The surface this binder covers on a Bacillaceae xylose isomerase is built mostly from loops and parts of helices. Aromatic rings, prolines and a methionine lie there among acidic and basic side chains.

Target sequence: MSNIPVAVQMYTLREESEQDFAGTLKKVAELGFDGVEFAGFGGLTAKEVKALLDEFGLQAAASHIPLDELENNLAGVIDDQKIIGSKYIVCPYLMPDRRSEEDYKKLISFLDQAGATCRSEGITLCYHNHDFELERLSDDRMALESIFEDTNSENLKAELDVYWLTKAGEKPVEWINRYQNRTPLIHLKDMTMDADQFFAELGTGGVDIEAVLSIGEKADVQWWIVEQDSSRKTPFESIEISRDYLEKIGIM

The starting design, a 91-residue helical minibinder: MDEFDYFYDYFKDLLYDLERYLEDNGDGDDDFKDITFDDFKDIASKKPGFKNMSESELRIIYELLKKHDFHDFDDDDQYDALFDALRAMFF

All structures and binding effects here are computed, and none is measured. Edits are always in the binder, and each variant is compared with the parent, the best design up to that point.

Problem. Might the Y6N, E57W, I60Y variant be expected to bind the target more poorly?

Solution. Yes, far poorer binding is expected. In the parent's helix 3, Glu57 hydrogen-bonds to target Tyr93, forms a salt bridge with target Arg99 and rests against target Phe132. Tryptophan cannot supply that charge. Binder Tyr6 and Ile60 only graze target Asp97 and Trp164, respectively. Losing the glutamate is a plausible cause, but the variant cannot be placed reliably, so its contacts are unknown.

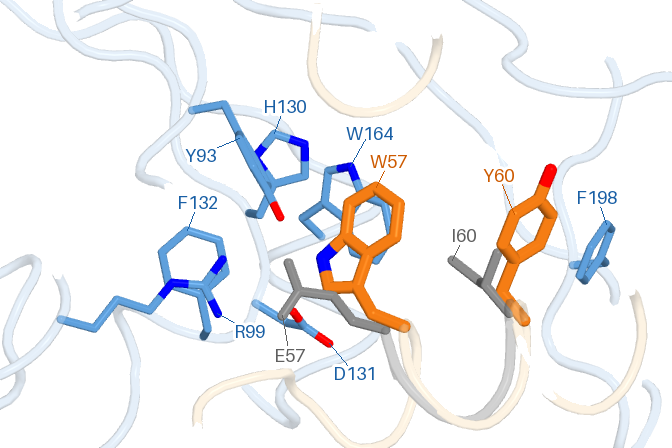
E57W and I60Y overlaid on the parent's pose near target Tyr93, Arg99 and Trp164, with old side chains gray, new ones orange and target residues blue. Only one of the repeated predictions is pictured each time, with dashes for its possible hydrogen bonds; some don't hold up in repeat predictions, and the text doesn't count them.

Problem. True or false: relative to the parent, N52Y with S54R would favor binding.

Solution. False; the pair is predicted to disfavor binding strongly. In the parent's loop before helix 3, Asn52 hydrogen-bonds with target Pro96 and Arg99, and binder Ser54 with target Asp131. Bulkier side chains may not fit these close polar contacts, though there is no dependable model of the new complex to inspect.

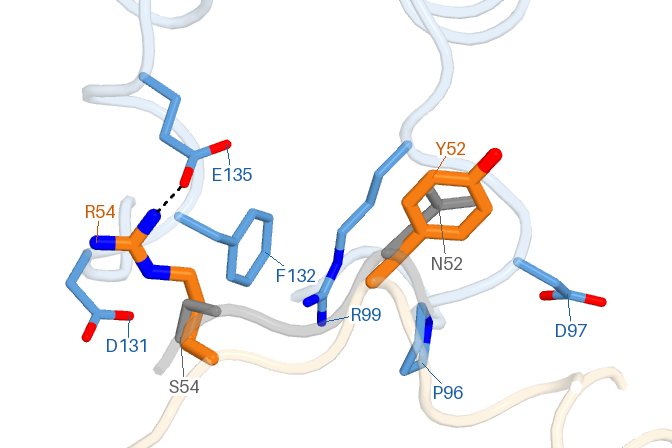
N52Y and S54R beside target Pro96, Arg99 and Asp131.

Problem. Identify the impact of F4M and A88Y on binding strength.

Solution. Predicted strength is essentially unaffected, and the parent stays. In binder helix 1, Met4 loses the phenylalanine's contact with target Met95. In helix 4, Tyr88 lies against target Tyr11 and Arg14 but lacks the alanine's backbone hydrogen bond to that tyrosine. Gains and losses may cancel.

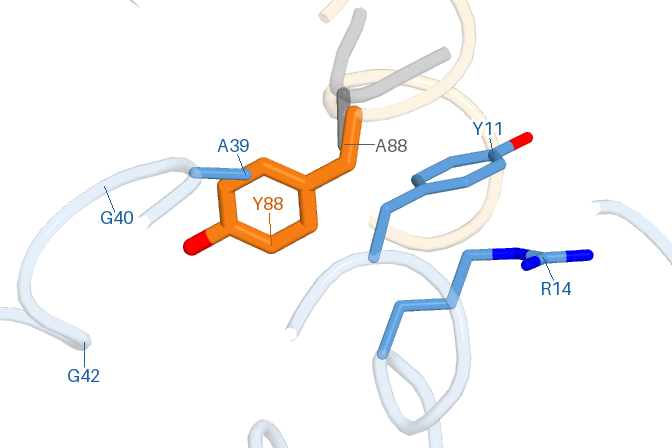
A88Y near target Tyr11 and Arg14, with the parent overlaid on the new pose.

Problem. Predict the outcome of F7I and E57Q on complex formation.

Solution. Complex formation is predicted to be heavily disfavored, and no trustworthy arrangement emerges. The parent's Phe7 leans on target Met95, while its Glu57 pairs with target Arg99. Glutamine has about the size of glutamate without the charge, which suggests that the salt bridge matters, although F7I may contribute.

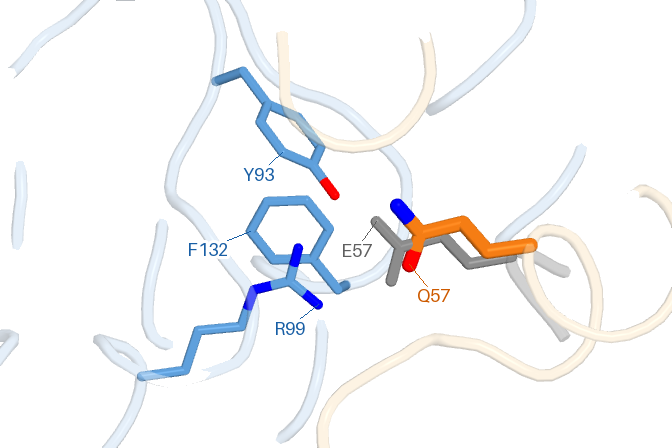
E57Q overlaid on the parent's pose near target Tyr93, Arg99 and Phe132.

Problem. Say what D2S, Y6R and F7L do to the interaction with the target.

Solution. They tighten the modelled interaction, and this variant becomes the parent. In binder helix 1, Arg6 forms a salt bridge with target Asp97, which tyrosine only brushed, and binder Tyr10 now meets the same aspartate. Binder Leu7 keeps the hydrophobic contact with target Met95. Binder Ser2 lightly touches target Asp68, whereas its acidic predecessor had no steady partner. Better charge matching may explain the joint gain.

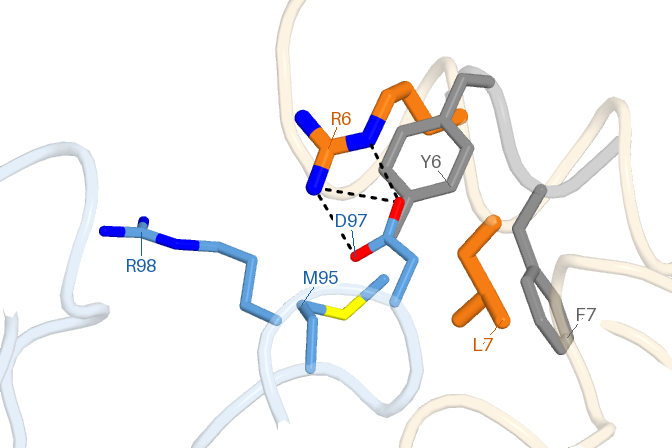
Y6R and F7L beside target Met95, Asp97 and Arg98.

Problem. Might the R6K, E57R variant be expected to bind more poorly?

Solution. Yes, much poorer binding is expected, with no credible bound structure. Lysine could in principle preserve binder Arg6's pairing with target Asp97. Replacing binder Glu57, however, puts a positive charge where target Arg99 had a negative partner, making repulsion the likelier explanation.

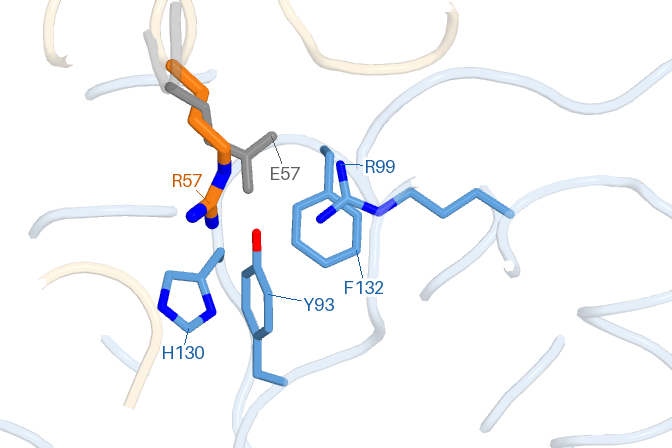
E57R overlaid on the parent's pose near target Tyr93, Arg99 and Phe132.

Problem. True or false: relative to the parent, S56G with A88R would favor binding.

Solution. True, by prediction, and both edits are carried forward. Binder Gly56 gives up the serine's hydrogen bond to target Asp131 and most of its contact with target Lys167. Binder Arg88 loses a backbone hydrogen bond to target Tyr11 but lies along both that ring and target Arg14. Binder Arg59 also gains a salt bridge to target Asp196, so the benefit may come partly from adjustments elsewhere.

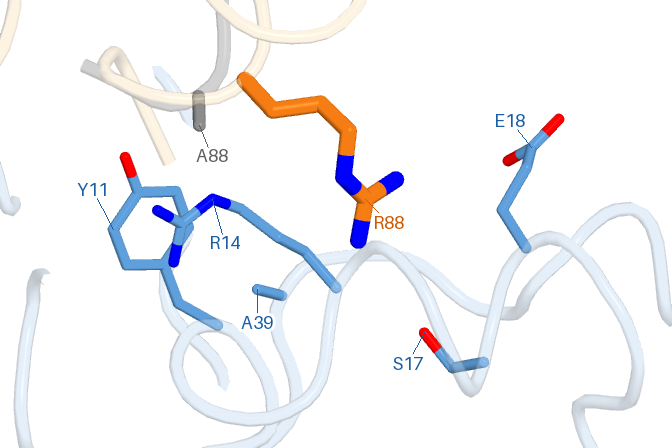
A88R near target Tyr11, Arg14 and Glu18, with the earlier binder overlaid on the new pose.

Problem. Identify the impact of L64M and F91L on binding strength.

Solution. Computed strength is about the same, so neither edit is kept. Binder position 64 has no lasting target contact with either side chain. At the binder's end, Leu91 retains the backbone hydrogen bond to target His64 and contact with target Pro66, losing contact with target Ala39. A smaller hydrophobic residue seems adequate here.

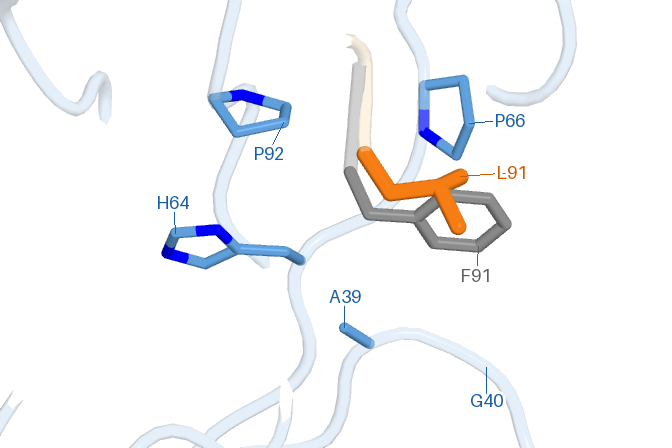
F91L beside target Ala39, His64 and Pro66.

Problem. Predict the outcome of H68N and R88A on complex formation.

Solution. They are predicted to leave it much the same, and the parent stands. Binder Ala88 trades contact with target Arg14 for the restored backbone hydrogen bond to target Tyr11. Target Glu15 loses a faint contact with binder His68 and a salt bridge with binder Lys67. The result suggests that binder Arg88 is dispensable.

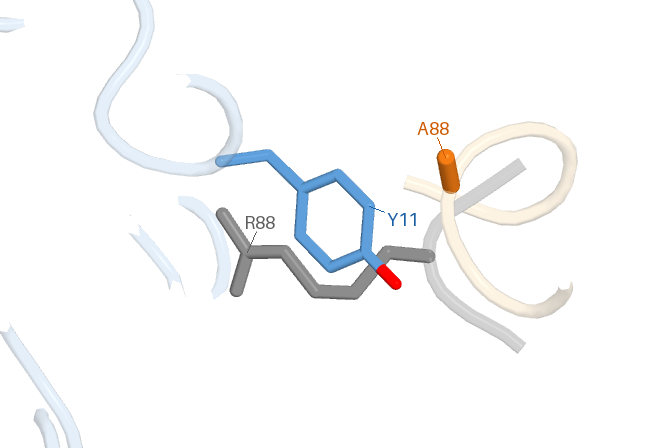
R88A near target Tyr11, with the parent overlaid on the new pose.

Problem. Say what E63N and K67Q do to the interaction.

Solution. They are expected to loosen it. In the parent's helix 3, Glu63 pairs with target Arg232 and rests on target Phe198, while binder Lys67 pairs with target Glu15. The neutral amides lose both salt bridges and most of the ring contact, and binder Arg59 parts from target Asp196. The missing charge pairs probably account for the decline.

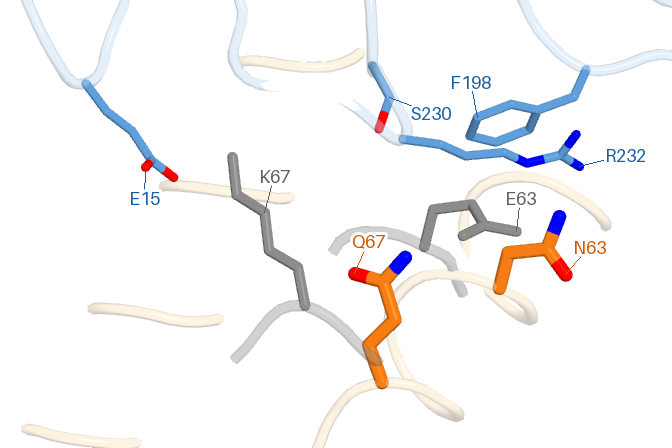
E63N and K67Q beside target Glu15, Phe198 and Arg232.

Problem. Might the A85S, F90L variant be expected to bind more poorly?

Solution. No; it is predicted to bind better and becomes the parent. In binder helix 4, Phe90 sat against target Tyr93, whereas leucine reaches target Pro66 and Met95 as well. Its branched shape may suit this hydrophobic patch, though binder Ser85 also adds glancing contacts with target Arg14 and Glu15. Meanwhile, binder Glu3 exchanges a salt bridge with target Arg98 for hydrogen bonds with target Asp68.

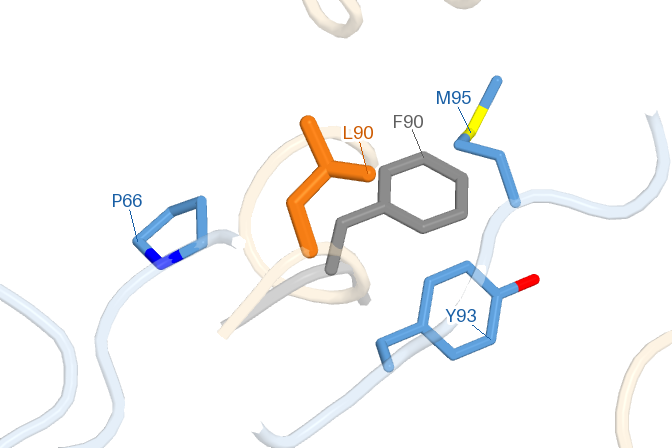
F90L beside target Pro66, Tyr93 and Met95.

Problem. True or false: relative to the parent, E57D with F91L would favor binding.

Solution. False; the pair is predicted to disfavor it. Binder Asp57 still bonds with target Tyr93 and Arg99 but loses contact with target Phe132. Binder Leu91 keeps its backbone hydrogen bond while losing the ring's packing against target Gly40 and His64. Since F91L was tolerated in an earlier variant, the shorter acid is the likelier cause.

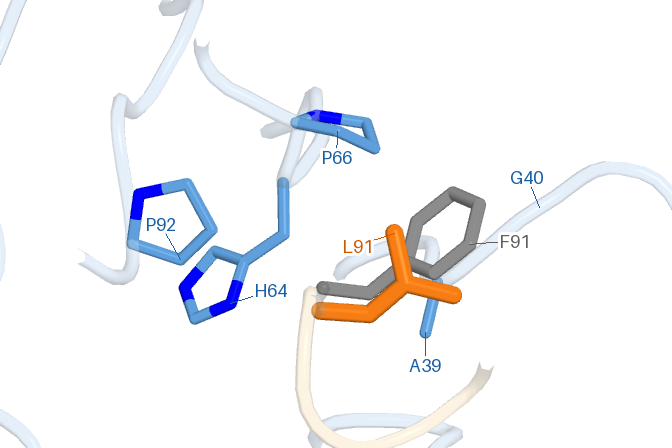
F91L near target Ala39, Gly40, His64 and Pro66.

Problem. Identify the impact of E63R and K67A on binding strength.

Solution. Predicted strength decreases sharply, and the binder shifts. Its Arg63 stays against target Phe198 and pairs with target Asp196, but sits near the positive target Arg232, the glutamate's former partner. Binder Arg59 loses its own bridge to that aspartate, and binder Ala67 cannot replace the lysine's bridge to target Glu15. The new pairing apparently fails to offset these costs.

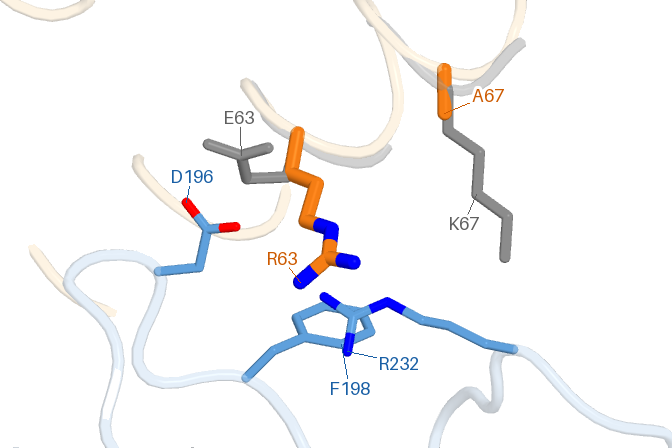
E63R and K67A with target Asp196, Phe198 and Arg232, the parent overlaid on the new pose.

Problem. Predict the outcome of R6M and H68Q on complex formation.

Solution. Complex formation is predicted to be strongly disfavored. Uncharged binder Met6 merely skims target Asp97, where arginine made a salt bridge, and binder Glu3 loses its hydrogen bonds to target Asp68. Binder Gln68 drops only a faint contact with target Glu15, as the tolerated asparagine did, so suspicion falls mainly on R6M.

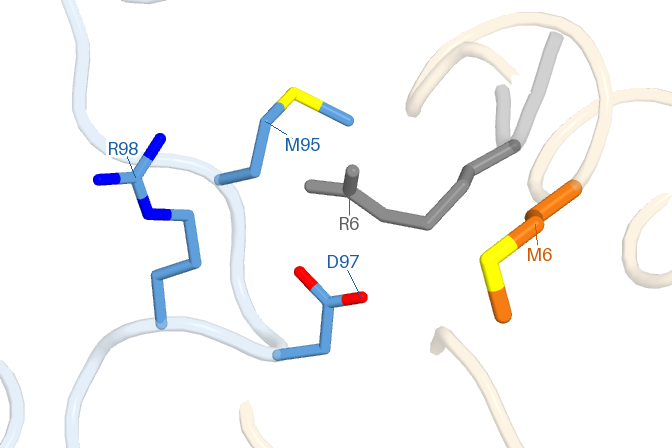
R6M beside target Met95, Asp97 and Arg98.

Problem. Say what D13E, A81K and M89A do to the interaction.

Solution. They greatly loosen the modelled interaction. Binder positions 13 and 81 have no stable target contact before or after. In binder helix 4, Met89 grazed target Tyr11 and Tyr93, and alanine grazes only the former. Binder Glu3 also lets go of target Asp68, but these changes do not readily explain so large a loss.

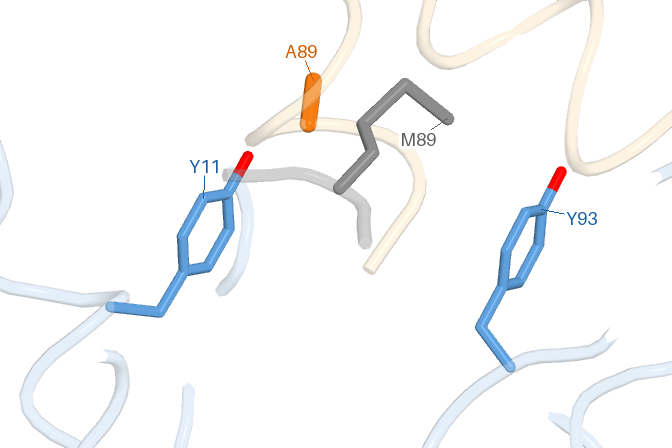
M89A near target Tyr11 and Tyr93.

Problem. Might the L7H, E63D variant be expected to bind more poorly?

Solution. Yes, far poorer binding is expected. Binder Asp63 loses the glutamate's contacts with target Phe198 and Arg232 and only brushes target Asp196, suggesting that reach matters alongside charge. Binder His7 presses against target Met95 and Pro96, where leucine made little contact. Either edit could drive the accompanying shift, in which binder Glu55 and Arg59 lose their salt bridges to target Lys167 and Asp196.

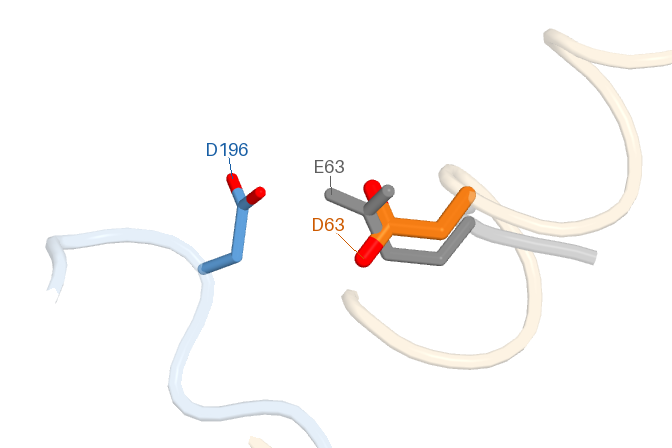
E63D near target Asp196, with the parent overlaid on the new pose.

Problem. True or false: relative to the parent, E3K with E57I would favor binding.

Solution. False; predicted binding is far weaker, and the variant has no reliable placement. The parent's Glu3 contacts target Asp68 and Met95, and the effect of lysine there cannot be separated out. Isoleucine at binder position 57 can neither hydrogen-bond to target Tyr93 through its side chain nor pair with target Arg99, a probable source of the loss.

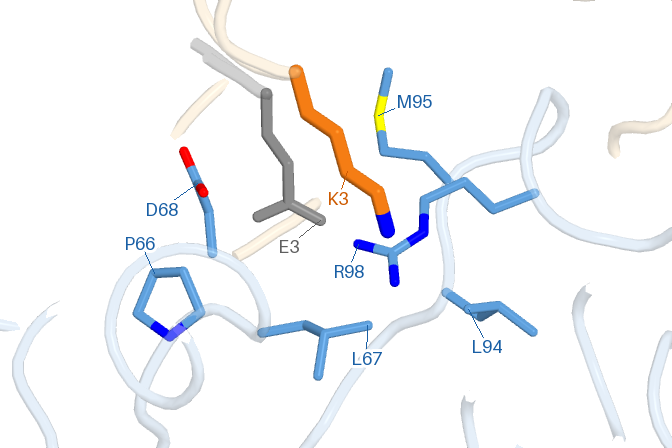
E3K overlaid on the parent's pose near target Asp68, Met95 and Arg98.

The best design overall carries D2S, Y6R, F7L, S56G, A85S, A88R and F90L. It has a confidently modelled interface and is predicted to bind far better than the start.

Final sequence: MSEFDRLYDYFKDLLYDLERYLEDNGDGDDDFKDITFDDFKDIASKKPGFKNMSEGELRIIYELLKKHDFHDFDDDDQYDALFDSLRRMLF

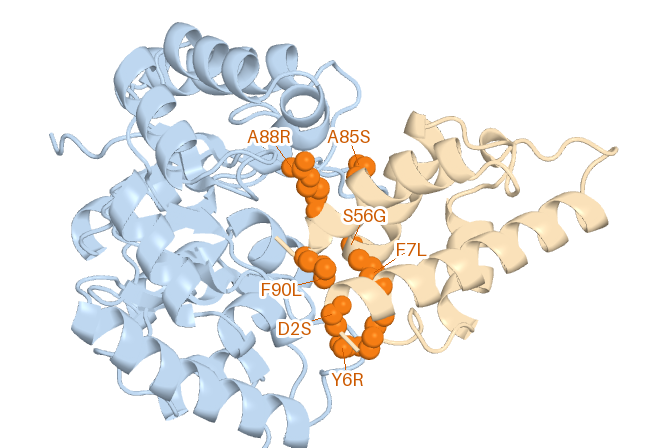
The final complex, with the target pale blue, the binder pale orange and side chains that differ from the start as orange spheres.

The predictions favor a binder that meets this target's charges with side chains of suitable sign and length. Binder helix 3 is best served by Glu57, facing target Tyr93, Arg99 and Phe132, and by Glu63, facing target Phe198 and Arg232. Every variant replacing either fares worse, even with aspartate, although each also carries other edits. Binder Arg6 opposite target Asp97 appears valuable too, with support from binder Arg59 opposite target Asp196.

Around these charges, the predictions favor compact polar residues at binder positions 52 and 54, leucine at 90 against target Pro66, Tyr93 and Met95, and a hydrophobic residue at 91. Binder position 88 accepts quite different side chains. They argue against neutralizing, reversing or shortening the two central glutamates, removing the charge at binder position 6, or crowding the loop before helix 3.